Q: What surface of the target does this minibinder cover?

A: A mostly helical face of chorismate mutase from Photodesmus, mixing hydrophobic and charged side chains. All structures and outcomes here are predicted, with no binding measured.

Q: The target sequence is: MSVELNRLRDQIDVIDQQILYLLSKRFFLVKKIKAVKNRYGLSIYAPEREAMVLTSCCAEAKRLGIPIQLVRDILSRIMSESYMMK

The 92-residue starting binder is: SMSLKELREKLKSLKTFEEKKAEAEKFLEELKKEGVIESYVVNRFGENGKHIRIIAYGKENAPFEKGPLVEVHKAPDPDTGLYIFFIVLKNV

Predicted structure:
């Protein structure tokens, strides 16, 4: 009983670590993008790009069976954090 | 329609992000009840989080007006047939 539960929890723990790793990589790339934008005098705020990201990811979430509002919440929160960081 | 400028002034008078978020959500829930929008997200925005950003999915004609301290950007969402509104309430 507890062995099966612990095995599933171990798998969740691995997934959670992968999520953290990917989020870290995403923030690193955002910092690089900001540096490029600053070098070329481009605006950091890019709602057109955000709209494309939201649309694409929500379409994929539909295919994967992920609740759409959850994806909107998560990506919006990640983008908010990205705009706040240096 | 209730203006984003009026919402911004209300938020400016509040102390914490949680209070500002709750007040913005009251406004947005009324629009949702009226069928103007279907969903929304409210977050901190800008350097040091001094702005509030609303992302809302709604009708093309949703009455979101720009102003000197209120940015509004509208983009179509082909998957839903709605529009995505990116609203920034500055310095709140």
């Amino acid at each position: 009983m507890s062995v099966e539960l612990n095995r599933l929890r171990d798998q969740i723990d691995v997934i959670d670590q992968q999520i953290l790793y990917l989020l870290s990589k995403r923030f690193f790339l955002v910092k690089k993008i900001k540096a490029v934008k600053n070098r070329y005098g481009l605006s950091i705020y890019a709602p057109e790009r955000e709209a494309m990201v939201l649309t694409s990811c929500c379409a994929e979430a539909k295919r994967l069976g992920i609740p759409i509002q959850l994806v909107r919440d998560i990506l919006s929160r990640i983008m908010s954090e990205s705009y706040m960081m240096k | 329609s209730m203006s984003l400028k009026e919402l911004r002034e209300k938020l400016k008078s509040l102390k914490t992000f949680e209070e500002k978020k709750a007040e913005a959500e009251k406004f947005l829930e009324e629009l949702k009840k009226e069928g103007v929008i279907e969903s929304y997200v409210v977050n901190r925005f800008g350097e040091n989080g001094k702005h509030i950003r609303i992302i809302a999915y709604g009708k093309e004609n949703a009455p979101f007006e720009k102003g000197p301290l209120v940015e509004v950007h509208k983009a179509p969402d082909p998957d839903t047939g709605l529009y995505i509104f990116f609203i920034v309430l500055k310095n709140v």

Are the binder mutations N43W, P78N and F86I together an improvement or a regression?

A: Binder Asn43 rests on target Arg77 and Ser80, Pro78 grazes target Thr55, and Phe86 covers target Pro47, Glu50, Ala51 and Leu54. The prediction is a large regression. No reliable complex emerges. Losing the broad ring may matter, but the three effects cannot be separated.

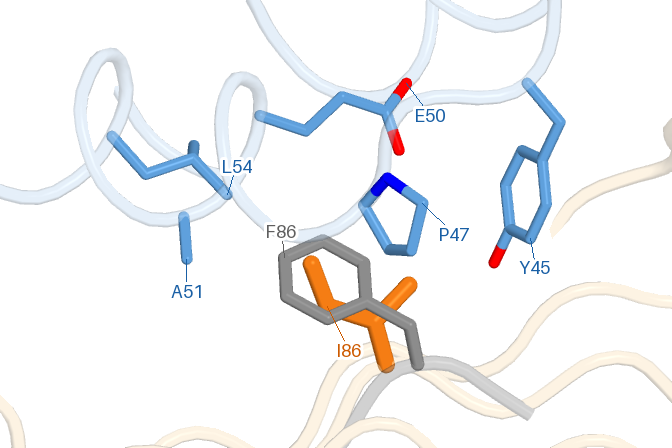
F86I near target Pro47, Glu50, Ala51 and Leu54, with the old side chain gray, the new one orange and target residues blue. The close-ups each come from a single predicted structure, whose polar contacts are dashed; a bond that most other predictions lack is treated as absent in the text.

Q: Is weaker binding predicted with F45H, Y57G and E71Q?

A: These strand residues meet the target's Tyr45 and Tyr83 through Phe45, its Arg72 through Tyr57, and its Tyr45 faintly through Glu71. Yes, much weaker binding is predicted. The binder's placement becomes uncertain, perhaps because two aromatic contacts change at once.

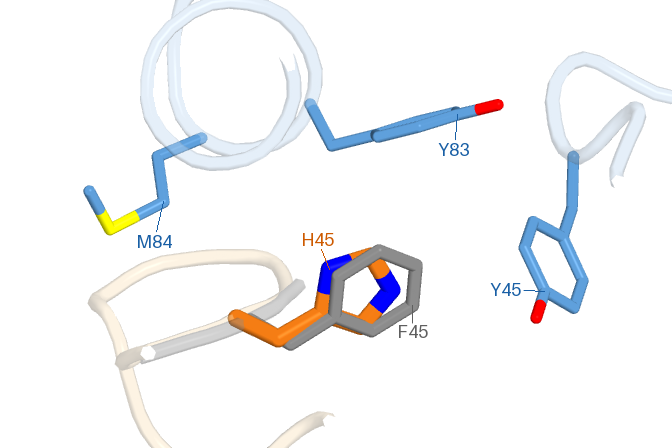
F45H, overlaid on the earlier pose, near target Tyr45 and Tyr83.

Q: Good or bad for predicted binding: F45D, D77M and D79Y?

A: Besides binder Phe45's aromatic contacts, Asp77 hydrogen-bonds to target Thr55 and Asp79 forms a salt bridge with target Lys62. Very bad, the predictions say. No convincing arrangement appears; placing a carboxylate against aromatic rings is one possible cost.

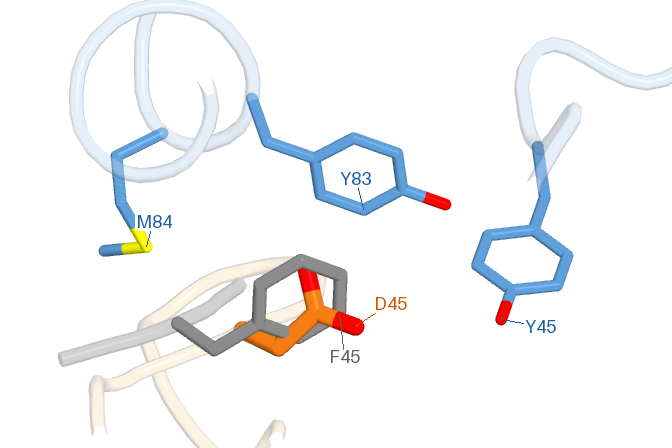
F45D near target Tyr45, Tyr83 and Met84.

Q: Is D79N alone an improvement or a regression?

A: It neutralizes the loop aspartate paired with target Lys62. A predicted improvement. Asn79 hydrogen-bonds to target Thr55's backbone and touches target Ala59. Binder Pro78 settles against that threonine, while binder Asp77 loses its bond to it. An amide can donate hydrogen bonds, which may suit this spot. This candidate becomes the best design so far.

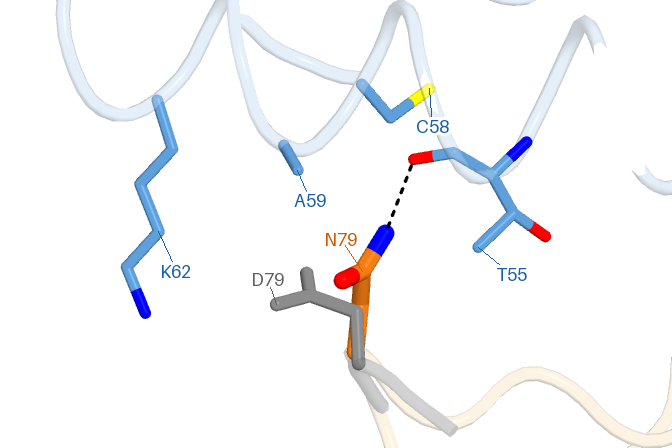
D79N near target Thr55, Ala59 and Lys62.

Q: Is adding F45W expected to weaken binding?

A: Binder Phe45, on the first strand, lies against target Tyr45 and Tyr83. No, comparable binding is expected. Tryptophan keeps both partners and adds target Met79 and Ser80, so phenylalanine seemingly supplies enough surface already, and it stays.

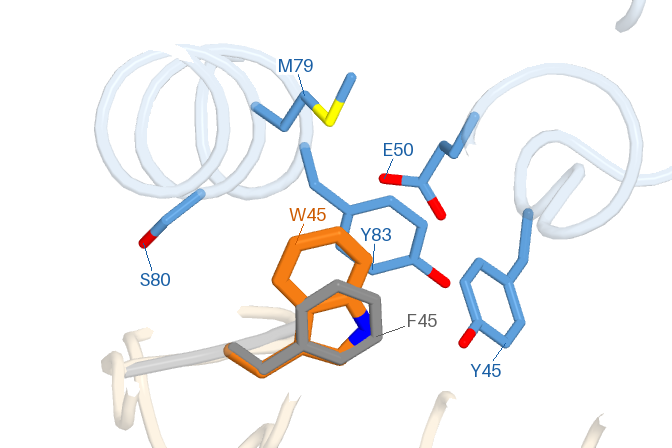
F45W near target Tyr45, Met79, Ser80 and Tyr83.

Q: Good or bad: S39N, I55V and P78Y?

A: Binder Ser39 hydrogen-bonds to target Gln69 and Arg72, Ile55 meets target Leu54, and Pro78 meets target Thr55. Bad for predicted binding. Asn39 touches target Gln69 without those bonds, and the other two contacts fade. These losses may outweigh a new bond from binder Tyr40's backbone to target Gln69.

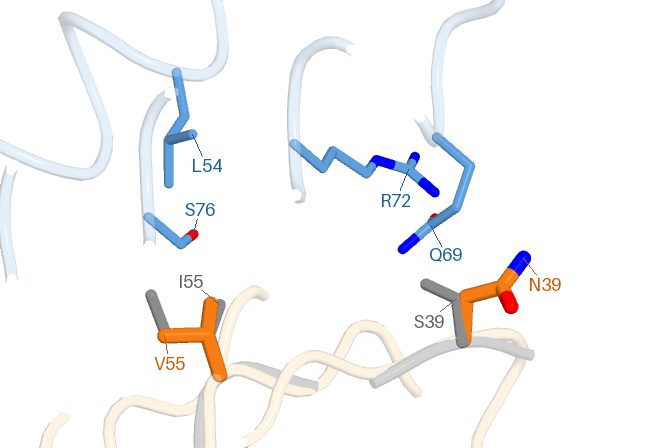
S39N and I55V near target Leu54, Gln69 and Arg72.

Q: Is Y57D a step forward or back?

A: Binder Tyr57, on the second strand, leans against target Arg72. A long step back, as modelled. No dependable complex forms. Although aspartate could pair with arginine, the ring's reach and flat surface probably matter more.

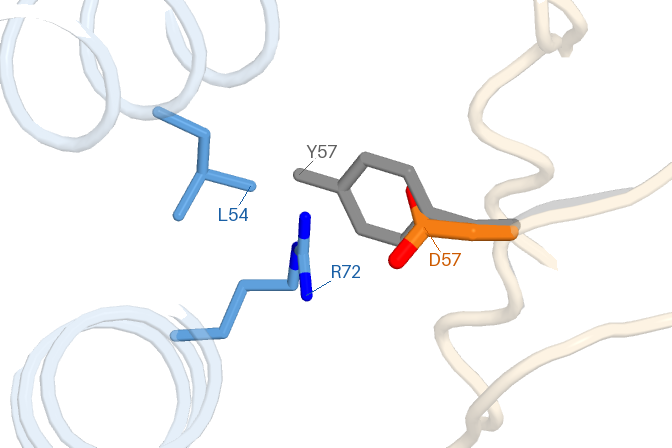
Y57D near target Leu54 and Arg72.

Q: Are E47Y, R53P and E71D expected to weaken binding?

A: Binder Arg53 forms a salt bridge with target Glu50, while Glu47 brushes target Tyr83 and Met84, and Glu71 brushes target Tyr45. Yes, far weaker binding is expected. The binder finds no clear position. Proline removes the charge and may distort the strand, though its share is unknown.

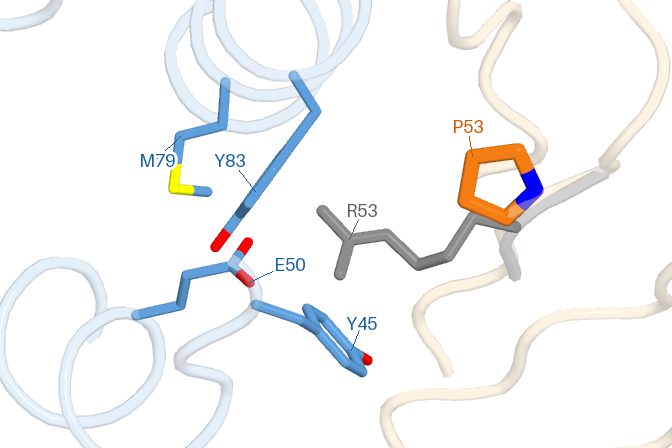
R53P, overlaid on the earlier pose, near target Tyr45 and Glu50.

Q: Is F45G good or bad?

A: It removes the ring lying against target Tyr45 and Tyr83. Very bad for computed binding. Glycine only skims target Ser80 and Met84, although binder Arg53 now touches target Tyr83. Since tryptophan is tolerated, this position appears to need a large hydrophobic side chain.

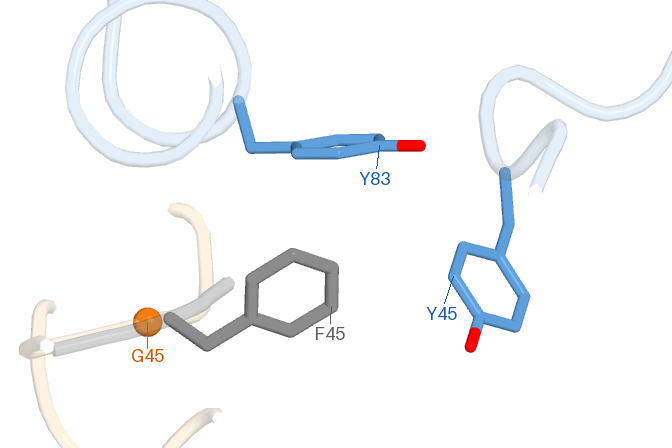
F45G near target Tyr45 and Tyr83.

Q: Improvement or regression with E47D, I55L and P78I?

A: Binder Glu47 grazes target Tyr83 and Met84, Ile55 contacts target Leu54, and Pro78 contacts target Thr55. A large predicted regression. All three replacements touch the target faintly at most. Looser packing may be responsible, despite new hydrogen bonds elsewhere to target Gln69, Ser76 and Thr55.

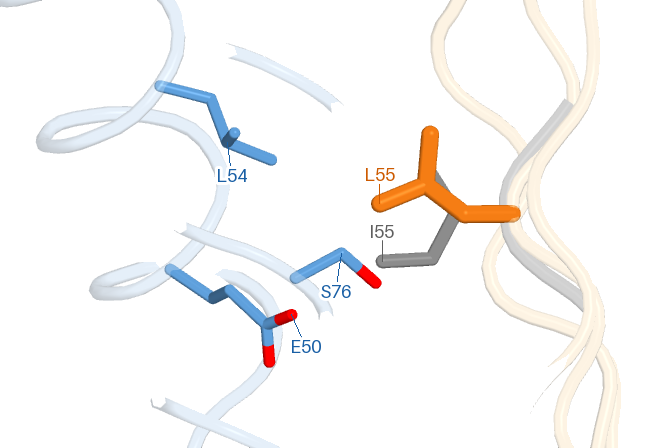
I55L near target Glu50, Leu54 and Ser76.

Q: Is the D77Q candidate predicted to bind less well?

A: Binder Asp77, on the third strand, now only brushes target Thr55 and Arg72. Yes, weaker binding is predicted. Glutamine rests on target Thr55, but binder Asn79 loses its bond to that residue's backbone, apparently a poor trade.

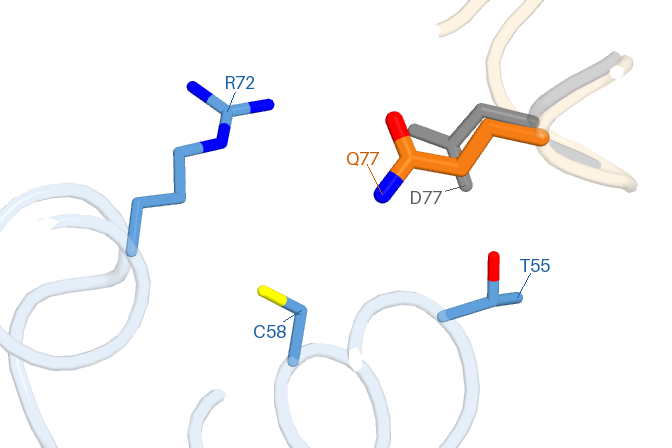
D77Q near target Thr55, Cys58 and Arg72.

Q: Good or bad: G49D?

A: This loop glycine scarcely reaches target Met84. Bad, by prediction. Aspartate makes no more contact, and binder Arg44 loses its packing against that methionine. The loop may depend on glycine's flexibility.

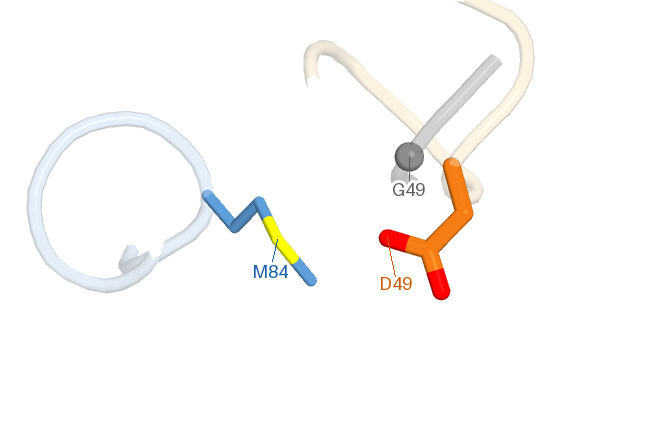
G49D near target Met84.

Q: Do S39D, R53H and I55Y improve predicted binding or set it back?

A: Binder Ser39 bonds to target Gln69 and Arg72, Arg53 pairs with target Glu50, and Ile55 touches target Leu54. A large setback is predicted. The docking becomes unreliable; a lost salt bridge and crowding by tyrosine could both contribute.

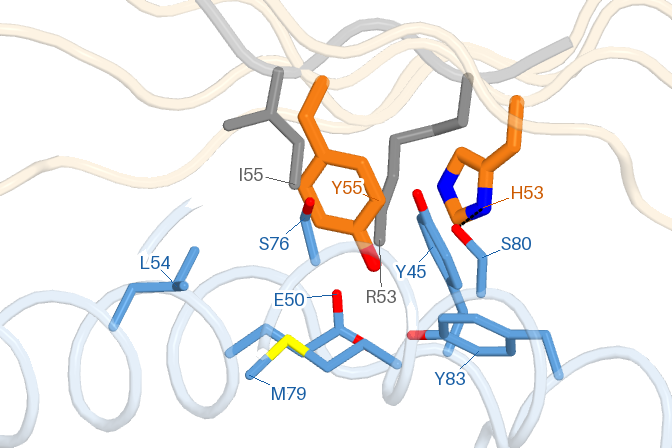
I55Y and R53H near target Glu50, Leu54 and Ser76.

Q: Is weaker binding expected from R44Y, I84F and F86V?

A: Binder Arg44 makes a backbone hydrogen bond to target Ser80 and touches target Met84. On the fourth strand, Ile84 meets target Ala51, and Phe86 covers the surrounding helical patch. Yes, much weaker binding is expected. No trustworthy complex results. Both candidates that shrink Phe86 fare poorly, but neither isolates it.

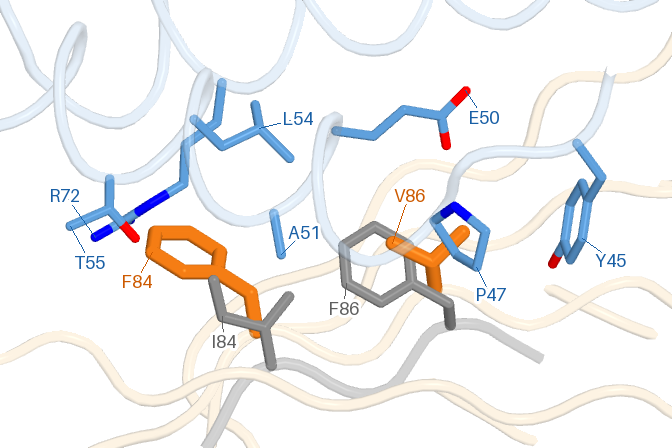
F86V and I84F near target Pro47, Ala51 and Leu54.

Q: Is V88F good or bad?

A: Binder Val88, also on the fourth strand, sits against target Tyr45. Very bad for modelled binding. Phenylalanine touches the same residue, so the contacts leave this unexplained; there may be too little room.

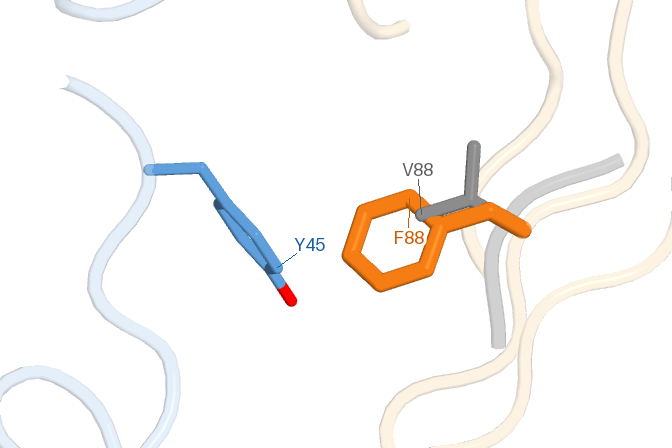
V88F near target Tyr45.

Q: Are E47D, D77N and V88G an improvement or a regression?

A: Binder Glu47 skims target Tyr83 and Met84, Asp77 skims target Thr55 and Arg72, and Val88 contacts target Tyr45. A large computed regression. The binder has no settled placement, possibly because glycine removes packing and loosens the strand.

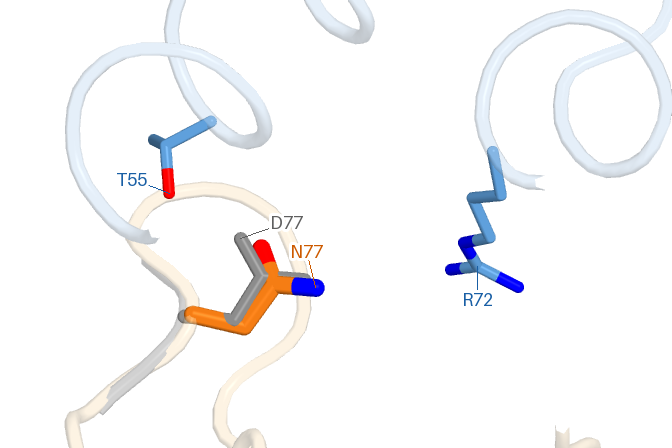
D77N, overlaid on the earlier pose, near target Thr55 and Arg72.

Q: Is A75F expected to weaken binding?

A: Binder Ala75, on the third strand, hardly reaches target Ala51. No, better binding is expected. The ring spreads over target Pro47, Glu48 and Ala51, probably filling unused space, and binder Asn43 gains a hydrogen bond to target Ser76. A75F joins D79N in the best design so far.

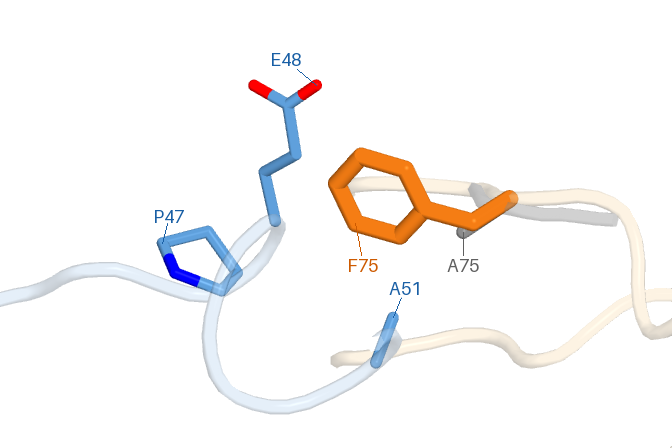
A75F near target Pro47, Glu48 and Ala51.

Q: Good or bad: R53V?

A: Binder Arg53, on the second strand, now hydrogen-bonds to target Tyr45 as well as pairing with target Glu50. Very bad, by prediction. No credible complex remains, likely because short, uncharged valine cannot replace the salt bridge.

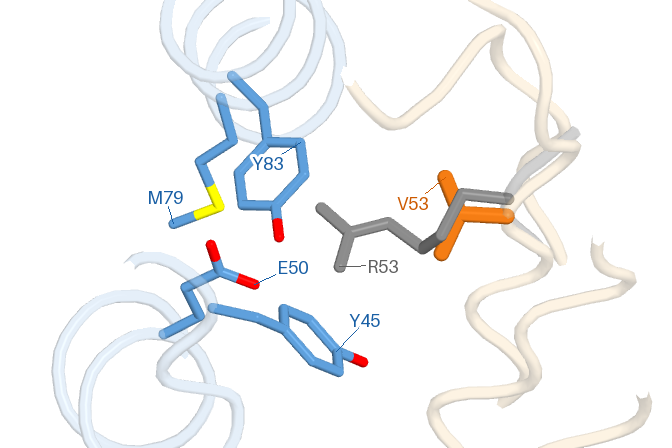
R53V near target Tyr45 and Glu50.

Q: Are V41T, Y57W and G67S an improvement or a regression?

A: Binder Val41 touches target Ser76, Tyr57 touches target Arg72, and the loop's Gly67 has no consistent partner. A predicted improvement. Thr41 contacts target Asp73 and hydrogen-bonds to target Ser76, Trp57 spans target Leu54 and Arg72, and Ser67 still lacks a partner. Binder Glu38 gains a salt bridge with target Arg72 and Ser39 a bond to target Gln69, while Arg53 loses its bond to target Tyr45. The added hydroxyl and larger ring may both help, but neither is isolated. All three mutations are kept.

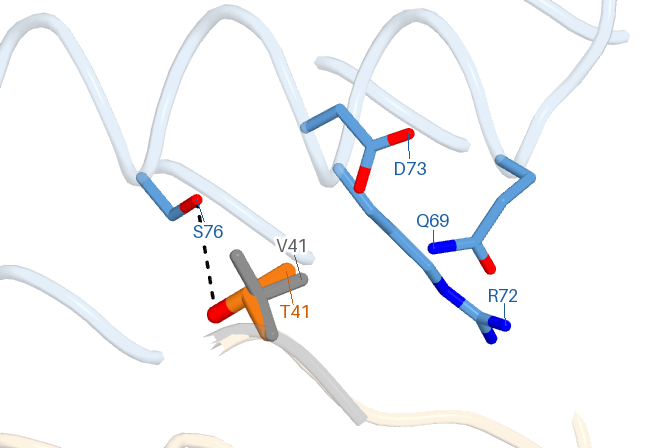
V41T near target Asp73 and Ser76.

Q: Which design comes out best overall?

A: The one carrying V41T, Y57W, G67S, A75F and D79N, which has a confidently modelled interface and is predicted to bind far better than the start: SMSLKELREKLKSLKTFEEKKAEAEKFLEELKKEGVIESYTVNRFGENGKHIRIIAWGKENAPFEKSPLVEVHKFPDPNTGLYIFFIVLKNV

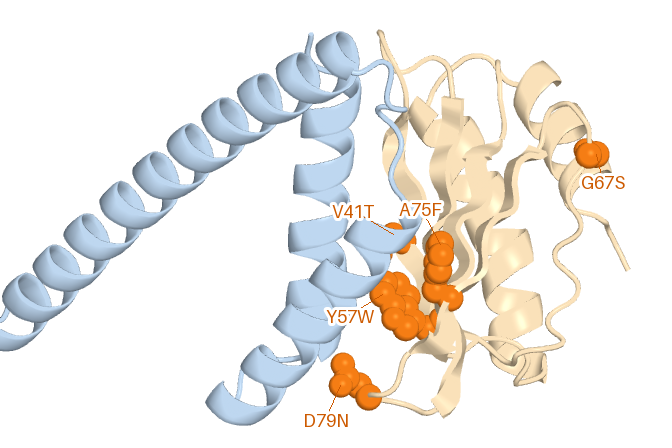
The final complex, with the target pale blue, the binder pale orange and side chains that differ from the start as orange spheres.

Q: What does this target want from a binder?

A: The predictions favor a sheet presenting broad aromatic side chains. That means phenylalanine or tryptophan at binder position 45 against target Tyr45 and Tyr83, a ring at 57 against target Arg72, and phenylalanines at 75 and 86 over target Pro47 and Ala51. Binder Ile55, Ile84 and Val88 supply smaller hydrophobic contacts.

They also favor specific polar partners: binder Arg53 for target Glu50, and Asn79 for target Thr55's backbone. Along the first strand, binder Glu38, Ser39, Thr41, Asn43 and Arg44's backbone engage the target helix bearing Gln69, Arg72, Ser76 and Ser80.

On the binder, the predictions argue against glycine at 45, valine at 53, aspartate at 49 or 57, glutamine at 77 and phenylalanine at 88. Added bulk appears useful only in particular places, and a new contact may not repay the loss of a neighbor's hydrogen bond.